# How a nanobody's side chains meet a DUF3764 domain-containing protein

The starting design was a 117-residue nanobody that sat mainly against a helical stretch of its target, a DUF3764 domain-containing protein from a Deltaproteobacteria bacterium.

Target: MKILASAKITKGWDHWKSVFESDRHKQIRSDAGVDVVGYGYHPETGRAYVVQEVVSMETMQKVMVENQNALDEVGVDMSTMQMIPLEG

Starting nanobody: QVQLVESGGGLVQAGDSLRLSCAASGRTEDIRFMGWFRQAPGKERERVASISVRSGSTDYADSVKGRFTISRDNAKRTLYLQMNTLKPEDTAVYYCAALDEYFTFYWGQGTQVTVSS

Backbone model:
């Protein structure tokens, strides 16, 4: 299923992008069956956006619980997290 | 809208056992995962154990496998962590956490566990 994920970033866009594209974070996504369609940054709101294919919402929740430190590492404000299921 | 309250922490000797409890209240029907995390002084918070609310499937950090057991009483909305064969390196503040279907994390205030050698 395809989802649009977004959150405000806390460590800057260059840092977010570098960590998101790192081998460690690619491995986390690969192990979870998460396929990134695309991502970007919206400067006016300070939010990063990711379109991704996931196995299920439950699989994505499991990944987030099991890898909570990875979210801190990439620098997102979890209180601003939004997950929007997409048709297509 | 979810409140988590930990209890059961304390001071124990190495090799002892301790059981932590976490009472969940509020809109608990949307919770999909629960877990225990810990933070030692000067260290980042780390995952200890987690459990799927729907399937009961569990996962553990390597450092606690075979010593700690996570479980949940669905009727009482209570999460447990049975900690056996405690070591000084298990000393930390232990936090109960929940993740709901909307990807919101909820955190308890923590309970101190101190293991003396």
């Amino acid at each position: 299923m395809k989802i649009l994920a977004s959150a405000k970033i806390t460590k800057g866009w260059d840092h977010w992008k570098s960590v998101f594209e790192s081998d460690r974070h690619k491995q986390i996504r690969s192990d979870a069956g998460v396929d990134v369609v695309g991502y970007g940054y919206h400067p006016e709101t300070g939010r990063a956006y990711v379109v991704q294919e996931v196995v299920s919402m439950e699989t994505m929740q499991k990944v987030m619980v099991e890898n909570q430190n990875a979210l801190d590492e990439v620098g997102v404000d979890m209180s601003t997290m939004q997950m929007i299921p997409l048709e297509g | 809208q979810v409140q988590l309250v930990e209890s059961g922490g304390g001071l124990v000797q190495a090799g002892d056992s301790l059981r932590l409890s976490c009472a969940a209240s509020g809109r608990t029907e949307d919770i999909r995962f629960m877990g225990w995390f810990r933070q030692a002084p000067g260290k980042e918070r780390e995952r200890v154990a987690s459990i799927s609310v729907r399937s009961g499937s569990t996962d553990y950090a390597d450092s606690v496998k075979g010593r700690f057991t996570i479980s949940r009483d669905n009727a009482k909305r209570t999460l447990y962590l049975q900690m056996n064969t405690l070591k000084p390196e298990d000393t930390a503040v232990y936090y109960c956490a929940a993740l709901d279907e909307y990807f919101t994390f909820y955190w308890g205030q923590g309970t101190q566990v101190t293991v003396s050698s």

All structures and outcomes here are model predictions, and none has been checked in the lab. Numbering runs sequentially along each chain, without an antibody scheme.

The binder's CDR3 placed Phe103 and Phe105 on a methionine-rich patch, while Phe33 in CDR1 lay along the target helix. In CDR2, Ser52 hydrogen-bonded to target Glu58. Each step below modified the working design, meaning the best one so far.

## The methionine patch and the Glu66 edge

The first step was F103V, at a CDR3 ring that touched target Met57, Met60, Gln61, Met64 and Met83. If tested, it should come out far behind the starting design. Valine reached only Met64 and Met83, and binder Ser52 lost its hydrogen bond. In this setting, the smaller side chain probably left too much of the patch uncovered.

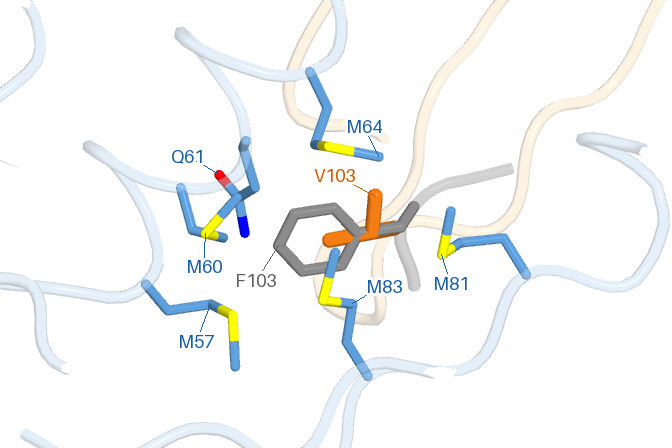
F103V beside target Met57, Met60, Gln61, Met64 and Met83, with the old side chain gray, the new one orange and target residues blue. Each close-up shows one of several predicted models, with close polar atoms joined by dashes; a bond that most other predictions lack is treated as absent in the text.

Next, consider D59Q with F105W. Asp59 in CDR2 sat against the like-charged target Glu66, and Phe105 in CDR3 touched target Met64, Val65, Gln68 and Met78. The pair badly hurt predicted binding. The nanobody could not be placed reliably, so there were no contacts to implicate either swap.

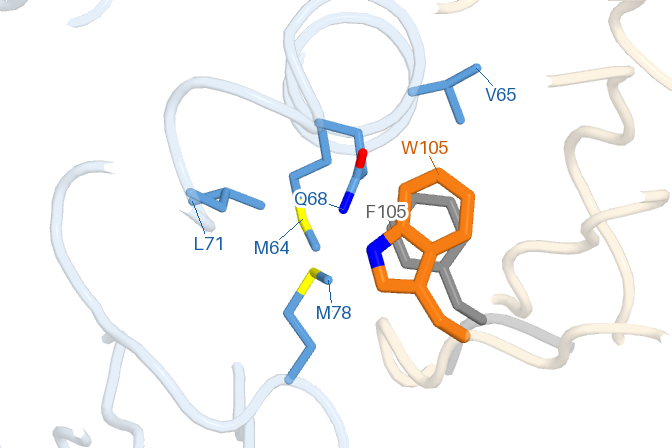
F105W with target Met64, Val65, Gln68, Leu71 and Met78.

D59Q alone neutralized the aspartate beside target Glu66. The short version: likely worse binding. Glutamine still touched Glu66, and since removing a repulsion would ordinarily help, the contacts did not explain the loss.

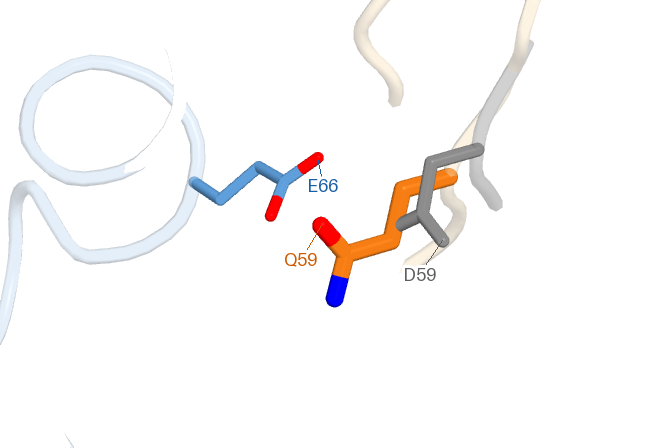
D59Q next to target Glu66.

F105Q put an amide where the ring had met target Met64, Val65, Gln68 and Met78. Predicted affinity turned out much lower. Glutamine only grazed Gln68 and Met78, suggesting that this greasy site was a poor home for a polar group.

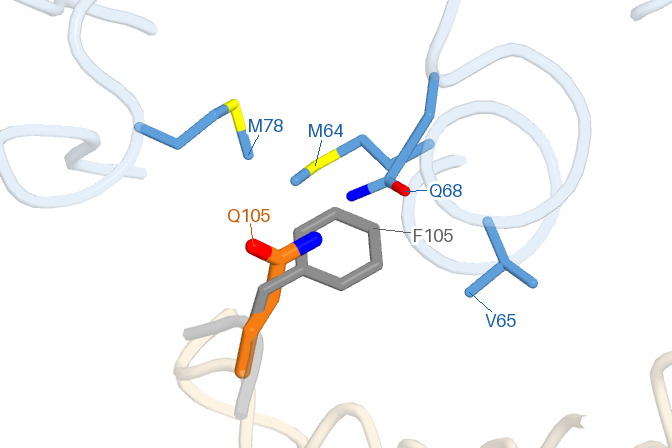
F105Q among target Met64, Val65, Gln68 and Met78.

F105L replaced the same ring, among the same neighbors, with a branched hydrocarbon. In a test, it should come out about level with the starting design, which remained the working design. Leucine lost target Met64 and Val65 but rested against Gln68 and Met78. Apparently the position needed nonpolar bulk more than aromaticity.

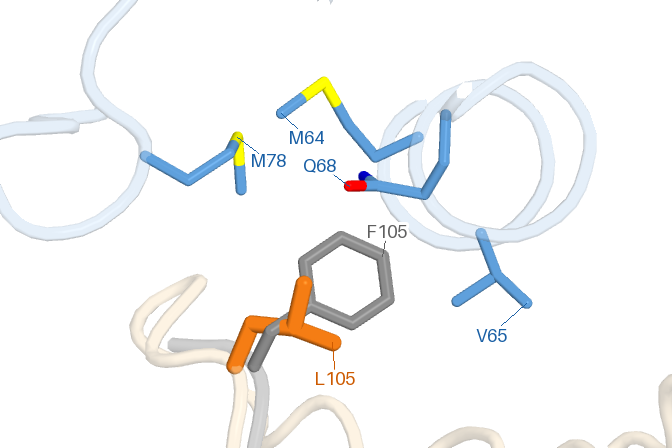
F105L among target Met64, Val65, Gln68 and Met78.

Now take S50N with F105W. Ser50 in CDR2 only brushed target Val65 and Glu66, while Phe105 lay by target Met64 and Met78. The pair helped predicted binding and became the working design. Asn50 settled against Val65, and Trp105 kept all the phenylalanine's partners. Fuller packing was a plausible cause, though neither swap could be credited alone.

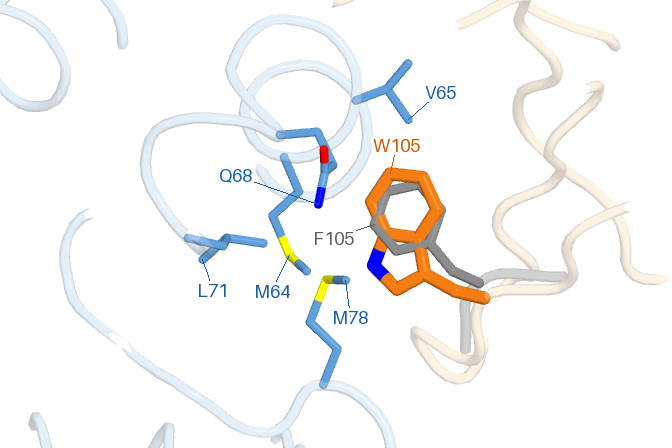
F105W with target Met64, Val65, Gln68, Leu71 and Met78.

On that background, F103V again shortened the side chain spanning target Met57, Met60, Gln61, Met64 and Met83. In brief: likely better binding, and the swap was kept. Val103 touched Gln61, Met64 and Met83. Binder Tyr102 gained a backbone-to-backbone hydrogen bond with target Met83 and leaned on Pro85, and framework Arg45 met target Gln68. Some contacts with target Glu58 and Glu66 were lost.

The swap that had been so costly in the first step thus depended on context. With Asn50 and Trp105 present, a smaller residue may have let CDR3 settle against the target's strand.

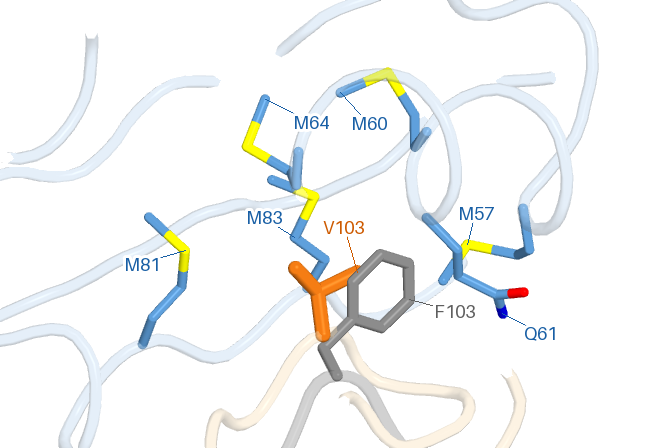
F103V with target Met57, Gln61, Met64, Met81 and Met83.

D59Q was then applied to this working design, where Asp59 lay near target Glu66 without pressing on it. Computed affinity came out much lower. No dependable binding arrangement emerged, leaving the reason unclear.

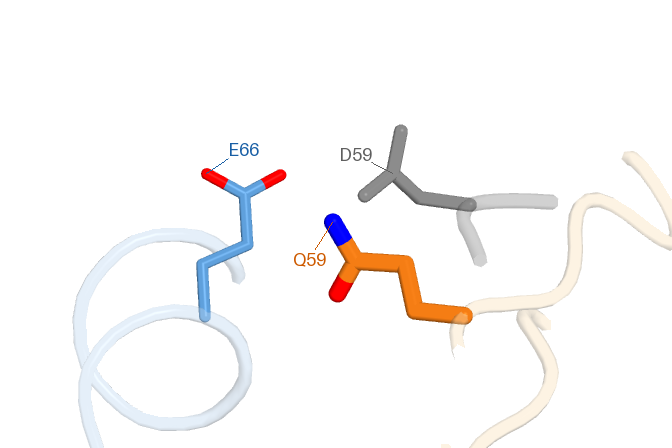
D59Q beside target Glu66.

## The loops along the target helix

R32G and L99T changed a CDR1 arginine and a CDR3 leucine that both rested on target Gln61. If tested, the pair should fall far behind the working design. The model found no convincing placement. Trimming both side chains may have removed support around Gln61, and glycine may have loosened CDR1, but their effects could not be separated.

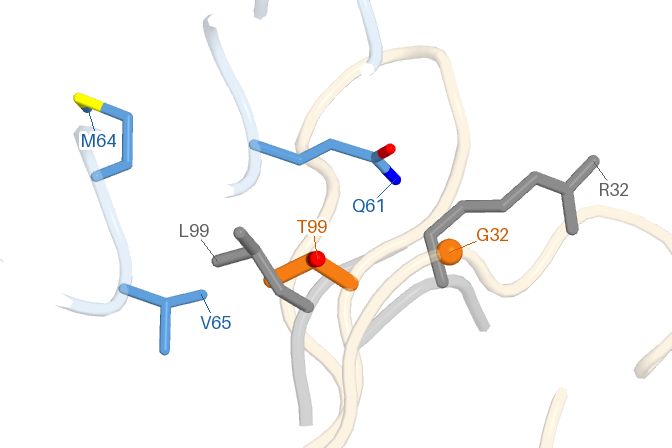
R32G and L99T with target Gln61, Met64 and Val65.

On to F33L with Y102N. Binder Phe33 covered target Gln61, Lys62 and Val65, while Tyr102 in CDR3 engaged target Met83 and Pro85. Together the swaps severely hurt modelled binding. The nanobody shifted, leaving Leu33 on target Val65 and Gln68 and Asn102 just skimming target Met57. Framework Arg45 also lost its salt bridge to target Asp72. One or both rings probably helped hold the orientation.

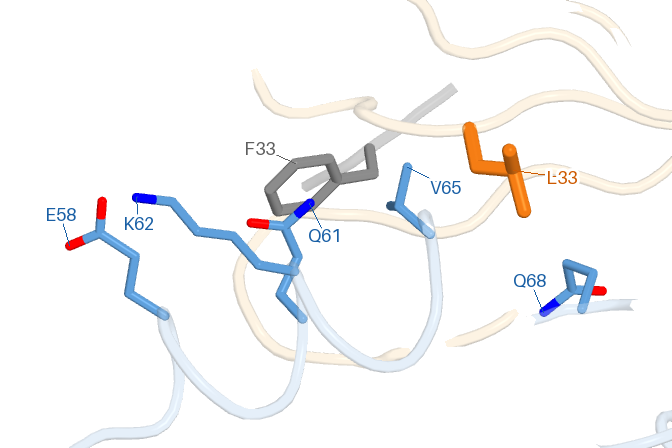
F33L with target Glu58, Gln61, Lys62, Val65 and Gln68.

S52N and E101Y came next. Ser52 in CDR2 by now had no consistent partner, and Glu101 in CDR3 bonded to target Gln61 through its own backbone. The short version: likely better binding, and both swaps joined the working design. Asn52 hydrogen-bonded to target Glu58, while Tyr101 kept the backbone bond and added packing against target Met57. The amide's longer reach and the ring's nonpolar face could each have contributed.

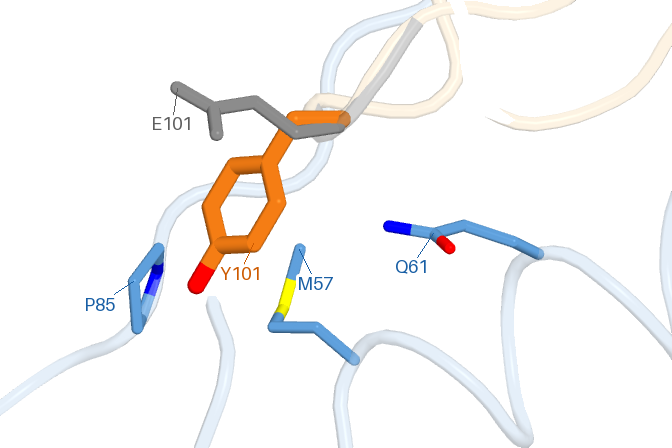
E101Y with target Met57, Gln61 and Pro85.

Y101E took that ring off target Met57 while leaving binder Asn52 in place. Predicted affinity turned out lower. The bond to target Gln61 survived, but the Met57 contact went, as did a hydrogen bond from binder Thr104 to the backbone of target Met81. This isolated a contribution from tyrosine, probably because a ring suits methionine better than a carboxylate does.

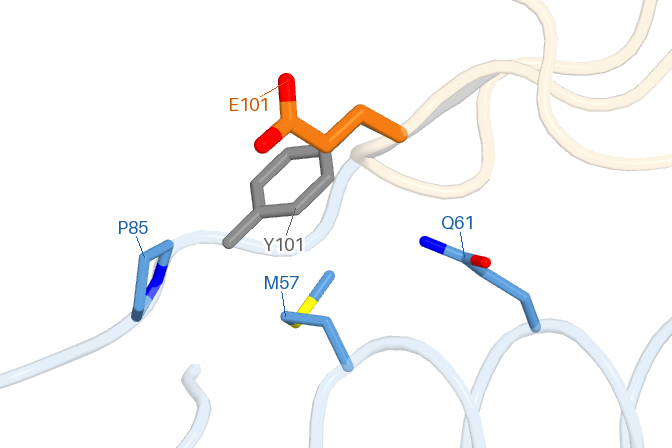
Y101E with target Met57, Gln61 and Pro85.

Y101E was then paired with T104I, changing both the ring on target Met57 and the CDR3 threonine bonded to target Met81. If tested, this version should trail the working design. Glu101 kept only its backbone bond, Ile104 scarcely reached Met81, and binder Tyr102 lost its bond to target Met83. Isoleucine has no hydroxyl to donate a hydrogen bond, but Y101E was already a setback, so any separate cost was uncertain.

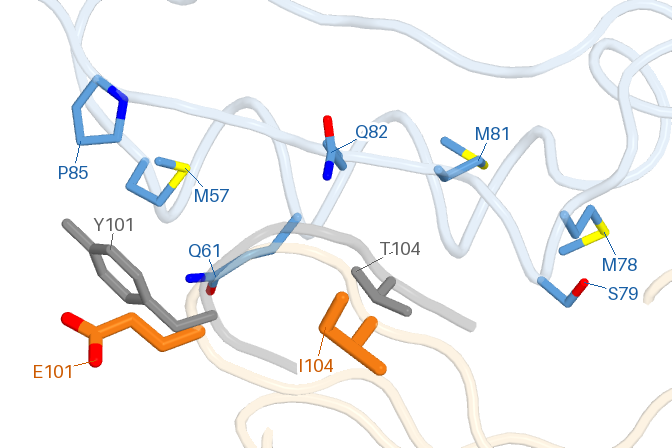
Y101E and T104I with target Met57, Gln61, Met81, Gln82 and Pro85.

Let's look at F33S, which removed the CDR1 ring from target Gln61, Lys62 and Val65. It hurt predicted binding a great deal. Serine made no lasting contact, the nanobody moved, and binder Asn52 lost its bond to target Glu58. As a single swap, this supported the idea that Phe33 anchored the binder on the helix.

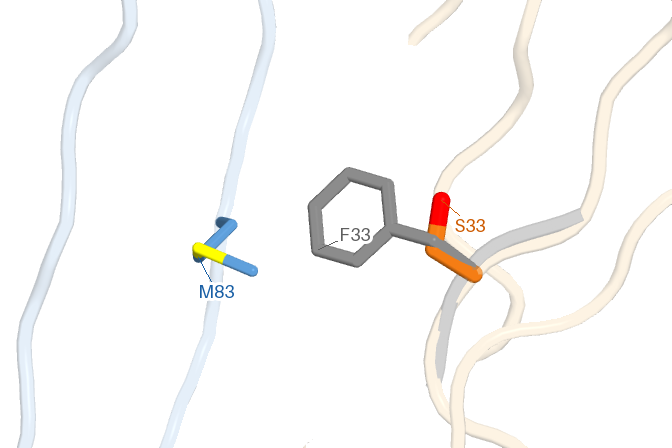
F33S with target Met83, the old binder overlaid on the new pose.

## The target strand and the rim of the site

Y102M replaced the CDR3 tyrosine that paired with the backbone of target Met83 and leaned on Pro85. In short: likely much worse binding. Methionine still touched Pro85, but the backbone bond vanished. Binder Tyr101 also left target Met57, and binder Thr104 and Trp105 lost contacts with target Met81. The stiff ring may have held the whole loop in register in a way that a flexible chain could not.

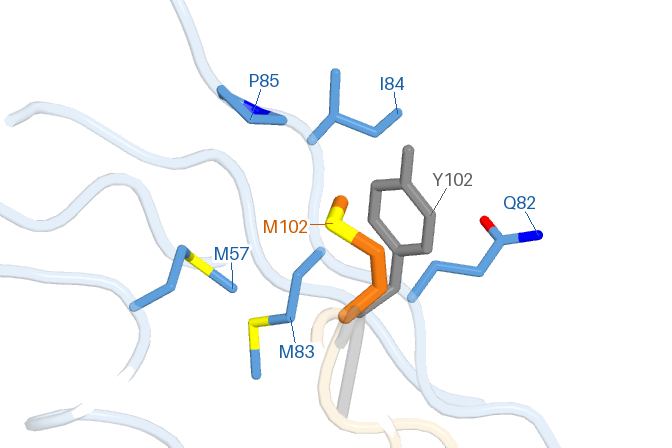
Y102M with target Met57, Gln82, Met83, Ile84 and Pro85.

V103F with W105F restored the original CDR3 phenylalanines. Val103 had been touching target Gln61, Met64, Met81 and Met83. Trp105 had covered target Met64, Val65, Gln68, Leu71, Met78 and Met81, and shared a backbone hydrogen bond with Met78. Expected affinity came out far lower.

Phe103 regained target Met57 and Met60, but Phe105 lacked the Leu71 and Met81 contacts and the backbone bond, and binder Tyr102 came off the strand. Valine and tryptophan seemed to work together to seat the loop.

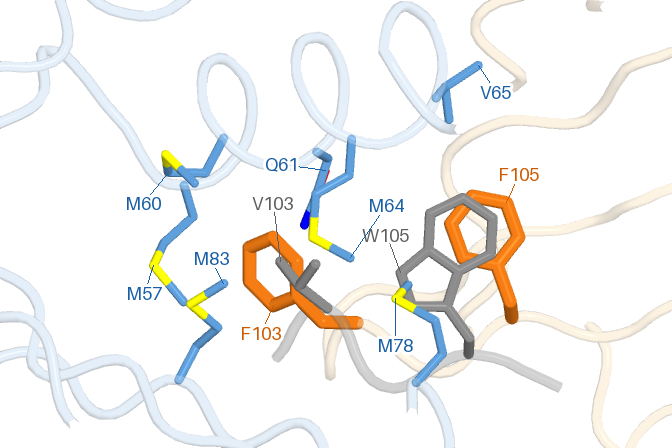
V103F and W105F with target Met57, Met60, Met64, Val65, Met78 and Met83.

D59Y put a ring in place of the CDR2 aspartate near target Glu66. If tested, it should come out behind the working design. Tyrosine found no stable partner. Binder Arg47 and Leu99 picked up target Val65, but contacts with target Glu58, Met81 and Pro85 were lost elsewhere. Those losses may have mattered, though they did not explain the general preference for aspartate.

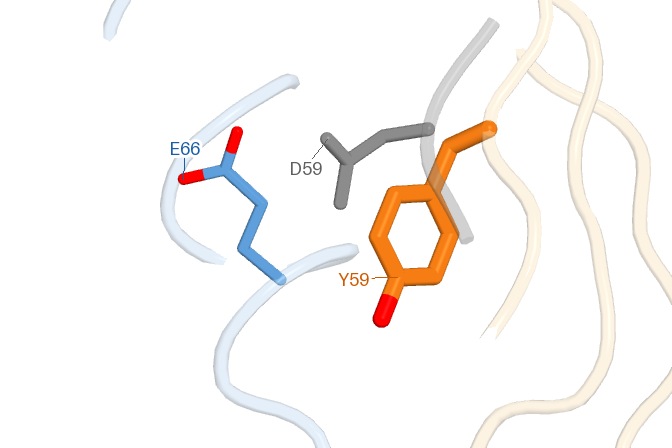
D59Y near target Glu66.

## The interface as a whole

The best design overall carried S50N, S52N, E101Y, F103V and F105W. It was predicted to bind far better than the start, with a confidently modelled interface.

Final nanobody: QVQLVESGGGLVQAGDSLRLSCAASGRTEDIRFMGWFRQAPGKERERVANINVRSGSTDYADSVKGRFTISRDNAKRTLYLQMNTLKPEDTAVYYCAALDYYVTWYWGQGTQVTVSS

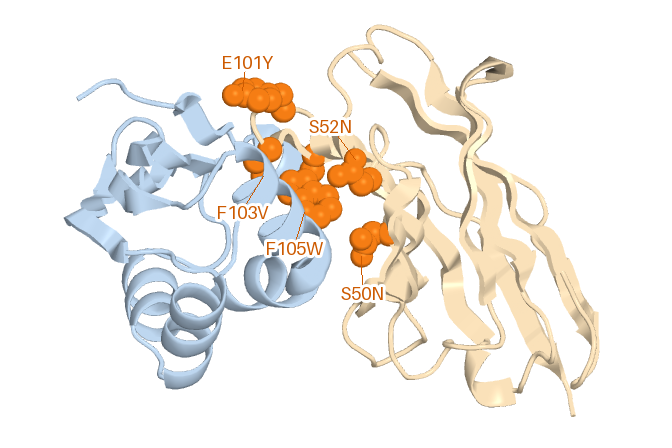
The final complex, with the target pale blue, the binder pale orange and side chains that differ from the start as orange spheres.

The predictions favored a CDR3 that covered the target's methionines while hydrogen-bonding to its backbone at Met78, Met81 and Met83. On the binder, that meant tyrosines at 101 and 102, facing target Met57 and Pro85, and a compact valine at 103 alongside a large, hydrophobic tryptophan at 105. Valine helped only once Asn50 and Trp105 were present. Along the helix, the predictions favored keeping the ring of binder Phe33. The binder's polar Asn50, Asn52 and Thr104 fitted well, though none was varied alone.

The predictions argued against a polar residue at binder position 105, serine at 33, glutamate at 101, methionine at 102, and trimming Arg32 and Leu99 together. They also favored leaving binder Asp59 alone: despite its like-charged neighbor on the target, every replacement tried fared worse.